Q: The target is an IS200/IS605 family transposase: MPIYRLSHCLYQCEYHIVIVTKYRKKIFDKGIFSYFDTKLAEITSHYPPIQFIEVNHDKDHIHMLVSIPPTMSVGKVVGIIKQNTAKQIKKKFPFIKDVYWGTDSIWSEGYFVTTVGKNEAMIKKYIIDQGKKDSGQTLFSV

The starting minibinder is: SIERIIMSYYNFGLQAEGLMDQATTKQQLEDLAFIAKIFISFLEKSYGNRPEAPGILKYLKEVLARIEEKAKNM

Computed backbone of the complex, before any changes:
Amino acid sequence: MPIYRLSHCLYQCEYHIVIVTKYRKKIFDKGIFSYFDTKLAEITSHYPPIQFIEVNHDKDHIHMLVSIPPTMSVGKVVGIIKQNTAKQIKKKFPFIKDVYWGTDSIWSEGYFVTTVGKNEAMIKKYIIDQGKKDSGQTLFSV
Amino acid sequence: SIERIIMSYYNFGLQAEGLMDQATTKQQLEDLAFIAKIFISFLEKSYGNRPEAPGILKYLKEVLARIEEKAKNM
């Protein structure tokens, strides 16, 4: 698993995220999933620290392994994913727009999330040595 | 590392046991079982060829069976 960098932070914050289609409708085939995947890539292009390490699907759910920077909440990132993909999928595929007519989204409310690793993806702030040189002693001992 | 990712499935199993113990409704257990099935499927699909996978799959399937039994009895 790669260690990622922001300007003042080294981190490794990876998550399993599961989202489910509204009413568990089986809308995802290979083509619709391929389009969904392109919308995740657009999220990364706009928010480069958000990296989709693995994405799998079945007809009624998406399971993602995602790196999320410590400056963003998981809830915020899930919201971005749901909002952007629902809007664009409904626009691209008229039958999905019809299936979910009168609703704001194609996704069920809520999500499941768990961290990769037992200690959660704790950021030990591996900028500790850099912080030493710039502003003083290491702030963390763990 | 791939080992760290695979171990996260075992850690999901531990978390699922805790959530199963805390559940107060049948619906909560049914939702948990659904998530557990997703984790089992994803581990098989993505890492089924890894030597670590068979033991973790066995454990997760045992956890799933316990969740389903508890839901049935609630």

All structures and outcomes here are computed predictions, with nothing measured in a lab.

What happens with binder mutations Ser1 to Gln and Ser8 to Glu? Ser1 grazes target Met1, while Ser8 hydrogen-bonds to target His16 and touches Val116.

A: The prediction is essentially unchanged, so the start remains the running best. In a different pose, Gln1 has no lasting contact and Glu8 hydrogen-bonds to target Thr114 and Thr115.

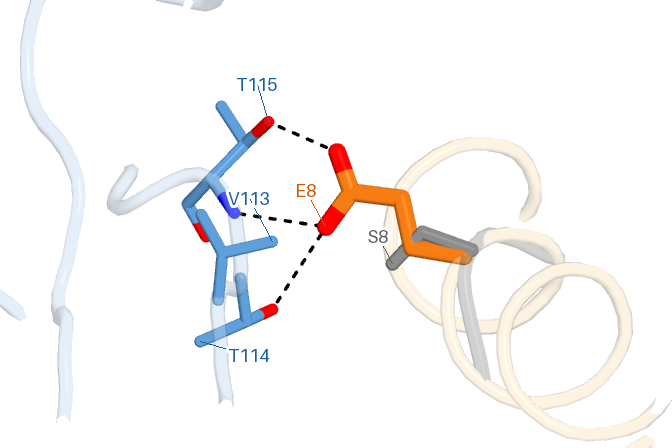
Ser8 to Glu near target Thr114 and Thr115, with the old side chain gray, the new orange and target residues blue. The close-ups each come from a single predicted structure, whose polar contacts are dashed; a bond that most other predictions lack is treated as absent in the text.

Q: What about Arg4 to Met with Phe12 to Asp? Arg4 forms a salt bridge with target Glu14 and hydrogen-bonds to Gln12 and the Val116 backbone; Phe12 rests against target Phe112.

A: The pair is predicted to destabilize the complex, and no reliable pose emerges. Losing either the charge pair or the aromatic contact could be responsible.

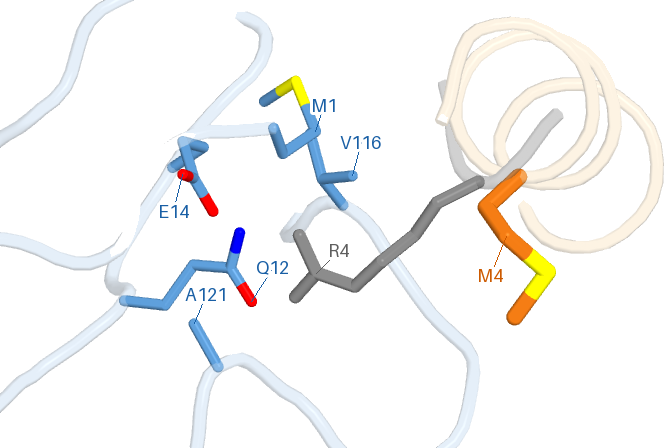
Arg4 to Met near target Gln12, Glu14 and Val116.

Q: And Phe12 to Trp with Phe42 to Asn? Phe12 meets target Phe112, and Phe42 lies against target Glu54, Asn56 and His63.

A: They come out level and are dropped. In a shifted pose, Trp12 covers target Phe112 and Thr114, while Asn42 hydrogen-bonds to target Asn56, perhaps offsetting the lost ring.

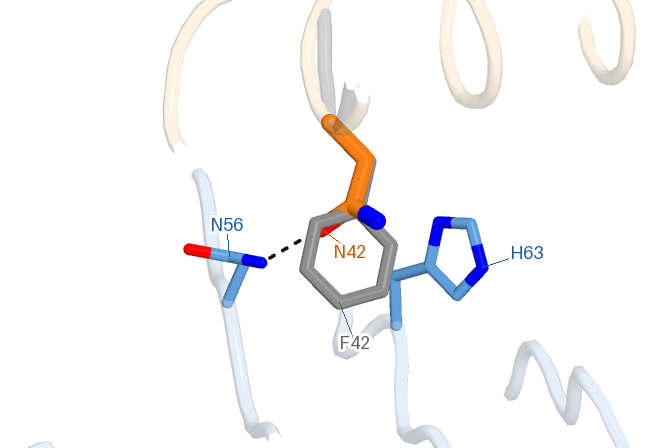
Phe42 to Asn beside target Asn56 and His63.

Q: Gly18, in the binder's first helix, has no lasting target contact. What does Gly18 to Glu do?

A: It brings a predicted gain and becomes the running best. The pose shifts and Arg4 stops packing against target Val116, but Glu18 finds no partner. Contacts don't explain the gain; replacing glycine may steady the helix.

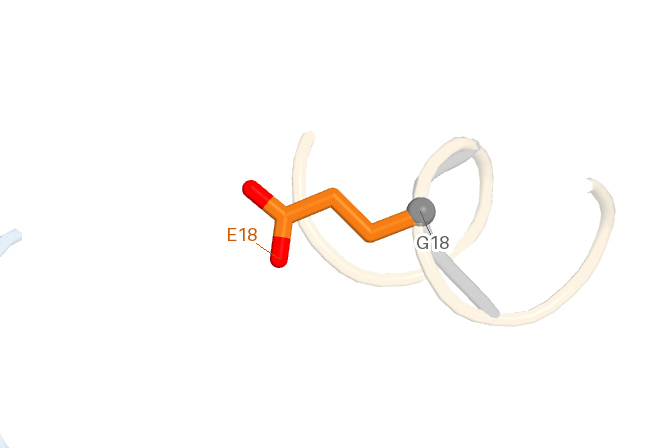
Gly18 to Glu, with no target residue nearby.

Q: How about Arg4 to Leu, Leu14 to Tyr and Gln28 to Leu? Only Arg4 has a steady partner, target Glu14.

A: This variant falls far behind in the prediction, with no dependable pose. The missing salt bridge is again a suspect, though not an isolated one.

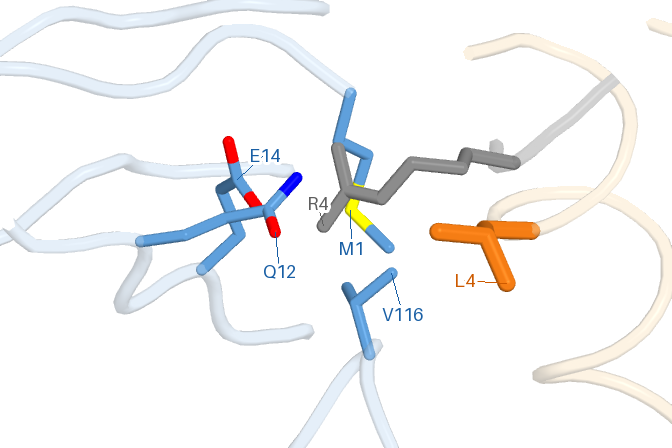
Arg4 to Leu near target Gln12 and Glu14.

Q: What of Tyr9 to Phe and Ser41 to Asp? Tyr9 leans on target His16, while Ser41 has no regular partner.

A: They are predicted to stabilize the complex, and both carry forward. As the pose shifts, Phe9 stays on target His16, Asp41 hydrogen-bonds to target Asn56, and Tyr47 loses its packing against target Glu54. The carboxylate's new bond to an amide may contribute.

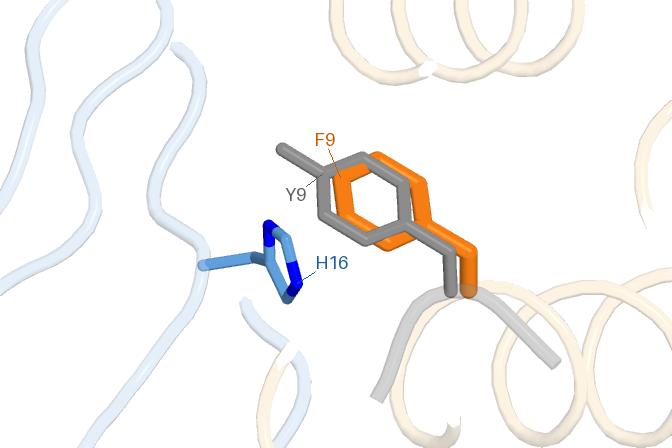
Tyr9 to Phe beside target His16.

Q: And Gln15 to Leu with Ser46 to Phe? The old residues hydrogen-bond to target Thr114 and Glu54, respectively.

A: The variant comes out ahead in the prediction and is the new running best. Leu15 touches target Lys124, and Phe46 spans target Glu54, Val55 and Asn56. Binder Lys45 gains a hydrogen bond to that Asn56, while Tyr47 loses one to Glu54. Broader coverage of the strand plausibly outweighs the lost bonds.

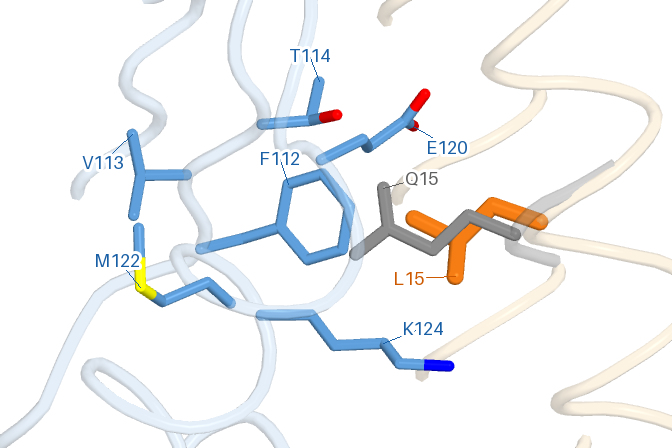
Gln15 to Leu near target Thr114 and Lys124.

Q: What about Leu14 to Gln and Asp21 to Ala, at first-helix positions without steady target contacts?

A: The prediction hardly moves, and neither is kept. Both stay off the target, although binder Gln22 and Gln27 now reach target Phe140 and Gln137.

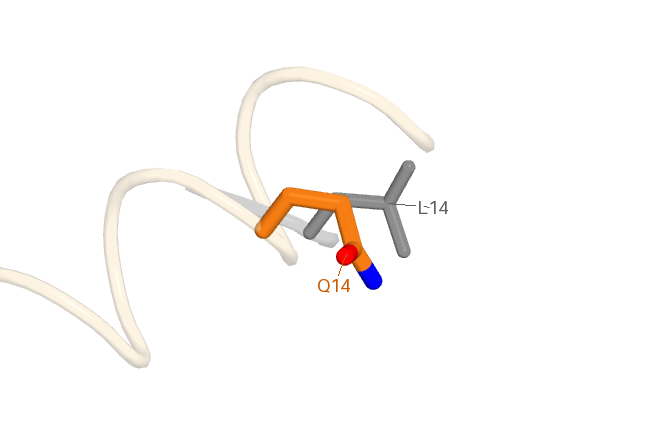
Leu14 to Gln, with no target residue nearby.

Q: How do Leu32 to Ile and Phe46 to Thr fare? Leu32 touches target Phe140, and Phe46 covers target Glu54 through Asn56.

A: The predicted loss is large. Ile32 retains its contact, but Thr46 reaches only target Glu54, and binder Phe34 and Lys45 lose contacts too. Threonine is probably too small to replace the ring.

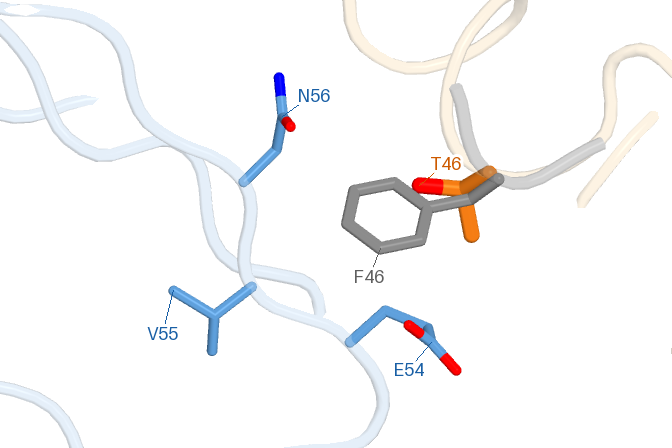
Phe46 to Thr beside target Glu54, Val55 and Asn56.

Q: And Phe39 to Gln with Lys45 to Gly? Phe39 nestles among target His16, His63, Phe112 and Thr114; Lys45 hydrogen-bonds to target Asn56.

A: They are predicted to destabilize the complex severely, leaving no trustworthy pose. Removing the ring may empty a central site, and glycine may loosen the second helix.

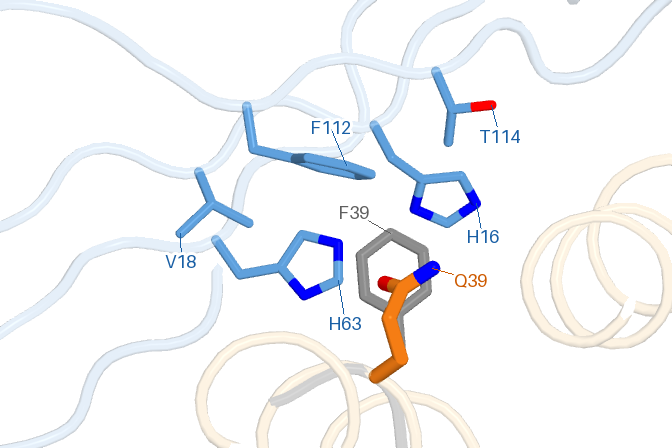
Phe39 to Gln among target His16, His63, Phe112 and Thr114.

Q: What about Met20 to Ala, Ala36 to Val and Lys61 to Arg, one per helix, none with a steady target contact?

A: It is a predicted tie, so the running best stands. The replacements also stay off the target, which likely explains the tolerance.

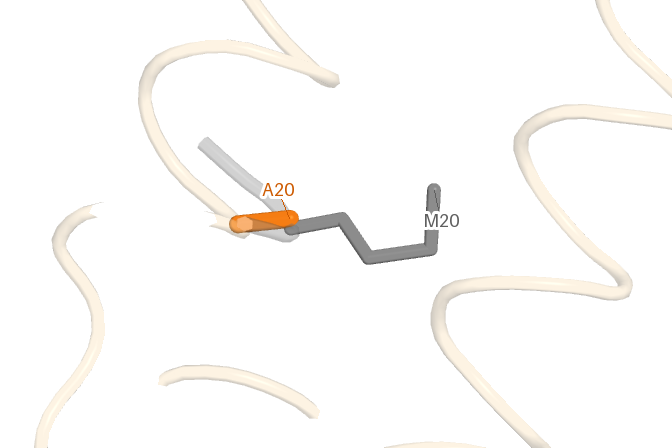
Met20 to Ala, with no target residue nearby.

Q: What follows from Asp31 to Tyr and Phe39 to Ile? Asp31 brushes target Thr138 through Phe140, and Phe39 sits against target His16, His63, Phe112 and Thr114.

A: A large predicted loss follows. In a shifted pose, Tyr31 meets target Ile128 and Leu139, but Ile39 only skims target His63. A short, branched side chain seems unable to fill the ring's place.

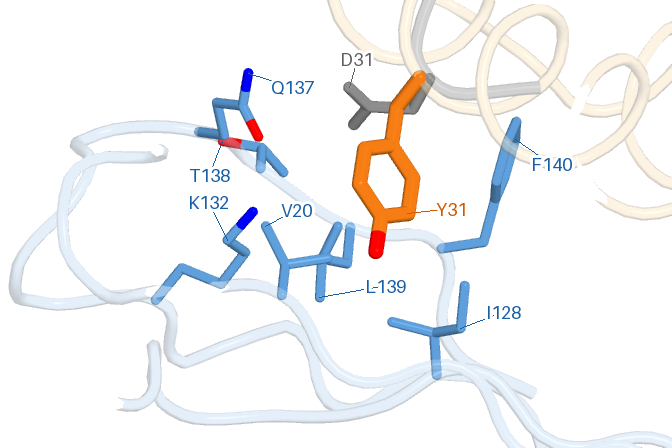
Asp31 to Tyr near target Ile128, Leu139 and Phe140.

Q: And Ile5 to His, Asn11 to Gly and Phe39 to Leu? Ile5 touches target Leu65, Asn11 has no partner, and Phe39 occupies the same site.

A: The variant comes out far behind in the prediction. His5 hydrogen-bonds to target Glu14 and adds packing, yet Leu39 keeps only target His63. That again suggests a need for a ring, though the other mutations may share the blame.

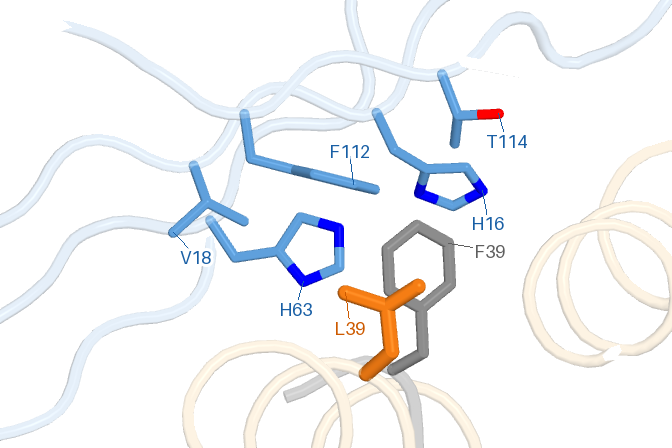
Phe39 to Leu among target His16, His63 and Phe112.

Q: How about Ser8 to His with Ile35 to Val? Ser8 contacts target His16 and Val116; Ile35 contacts target Val18, Phe112 and Leu139.

A: That is a predicted loss. His8 keeps the hydrogen bond to target His16 and adds Leu65, while Val35 holds only target Phe112. The smaller valine may leave this nonpolar patch underfilled.

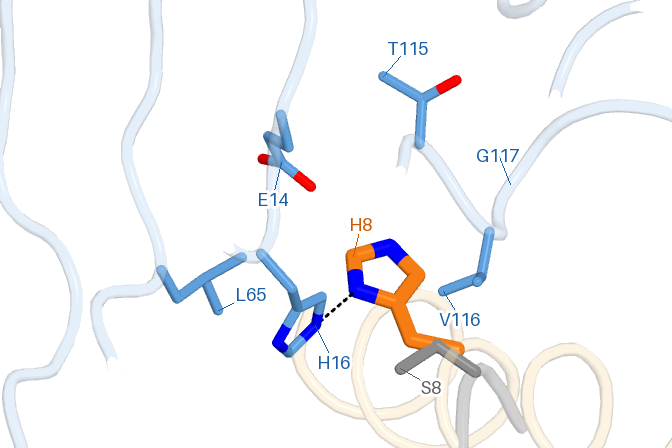
Ser8 to His near target His16, Leu65 and Val116.

Q: What of Phe9 to Tyr with Tyr47 to Trp? Phe9 lies on target His16, and Tyr47 grazes target Glu54 and Leu65.

A: They are predicted to destabilize the complex greatly. Tyr9 still meets target His16, Trp47 brushes target Glu54, and binder Phe34 loses target Asp60 while other contacts form. These changes don't explain so large a drop.

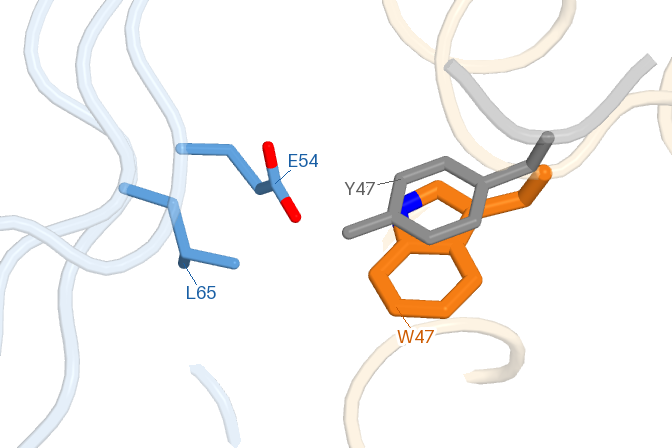
Tyr47 to Trp near target Glu54 and Leu65.

Q: And Ala36 to Val alone, where the alanine has no steady target contact?

A: The predicted effect is neutral, and alanine stays. Val36 doesn't engage the target either.

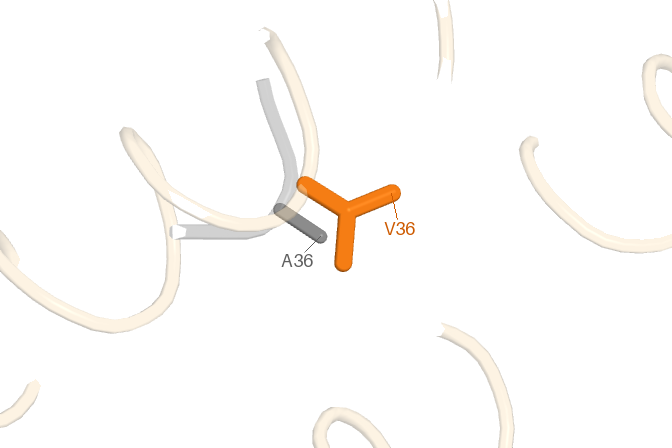
Ala36 to Val, with no target residue nearby.

Q: What about Met7 to Gln, Phe39 to Tyr and Glu52 to Gln? Only Phe39 engages the target, at His16, His63, Phe112 and Thr114.

A: This variant comes out ahead in the prediction and becomes the running best. Tyr39 preserves the aromatic packing and hydrogen-bonds to target Thr114, while neither glutamine has a partner. The added hydroxyl is a plausible cause, but no variant isolates it.

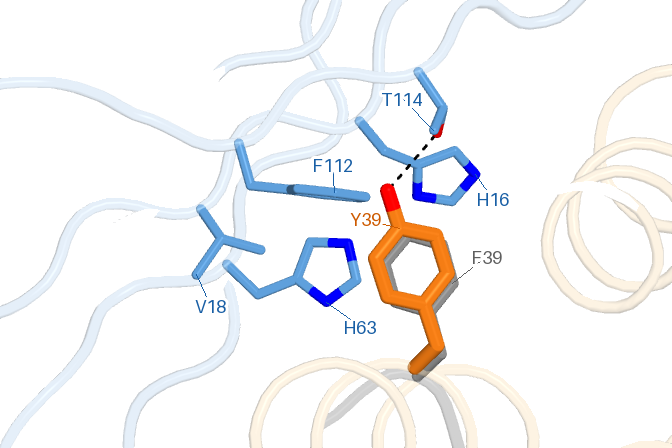
Phe39 to Tyr among target His16, His63, Phe112 and Thr114.

Q: And Ala33 to Val with Ile35 to Tyr? Ala33 has no lasting contact; Ile35 now touches target Val18, Phe112 and Tyr126.

A: The pair brings a predicted loss. Val33 stays off the target, and Tyr35 loses target Tyr126 while keeping the others, so its ring may fit less snugly.

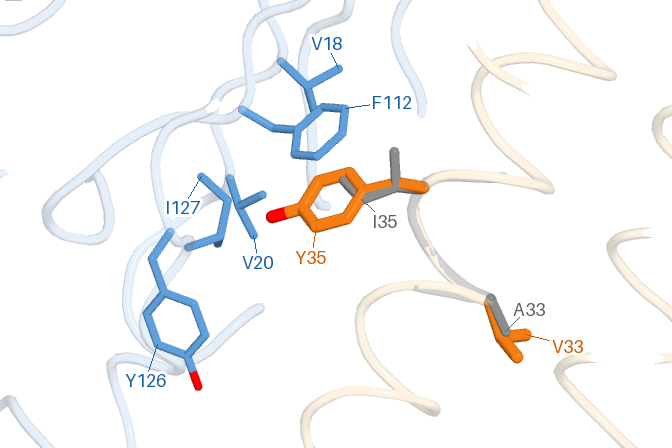
Ile35 to Tyr and Ala33 to Val, with target Val18, Phe112 and Tyr126.

Q: Which design is best overall?

A: The one combining Gln7, Phe9, Leu15, Glu18, Tyr39, Asp41, Phe46 and Gln52, which is far ahead of the start in the prediction and has a confidently modelled interface: SIERIIQSFYNFGLLAEELMDQATTKQQLEDLAFIAKIYIDFLEKFYGNRPQAPGILKYLKEVLARIEEKAKNM

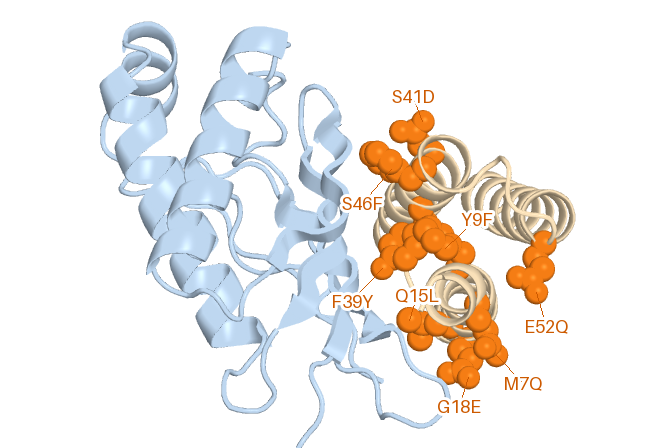
The final complex, with the target pale blue, the binder pale orange and mutated side chains as orange spheres.

Q: What does this target want from a binder?

A: The predictions favor two helices laid across its strands. The second offers an aromatic ring at position 39, best as tyrosine reaching target Thr114, with isoleucine at 35 and phenylalanine at 46. Binder Phe34, Ile38 and Phe42 extend the packing, while Asp41 and Lys45 hydrogen-bond to target Asn56. On the first helix, Arg4 pairs with target Glu14, Ser8 and Phe9 meet target His16, and Phe12 covers target Phe112.

They disfavor nonaromatic residues at 39, threonine at 46, resizing Ile35 and removing Arg4's charge, although each of these lessons comes from combined mutations.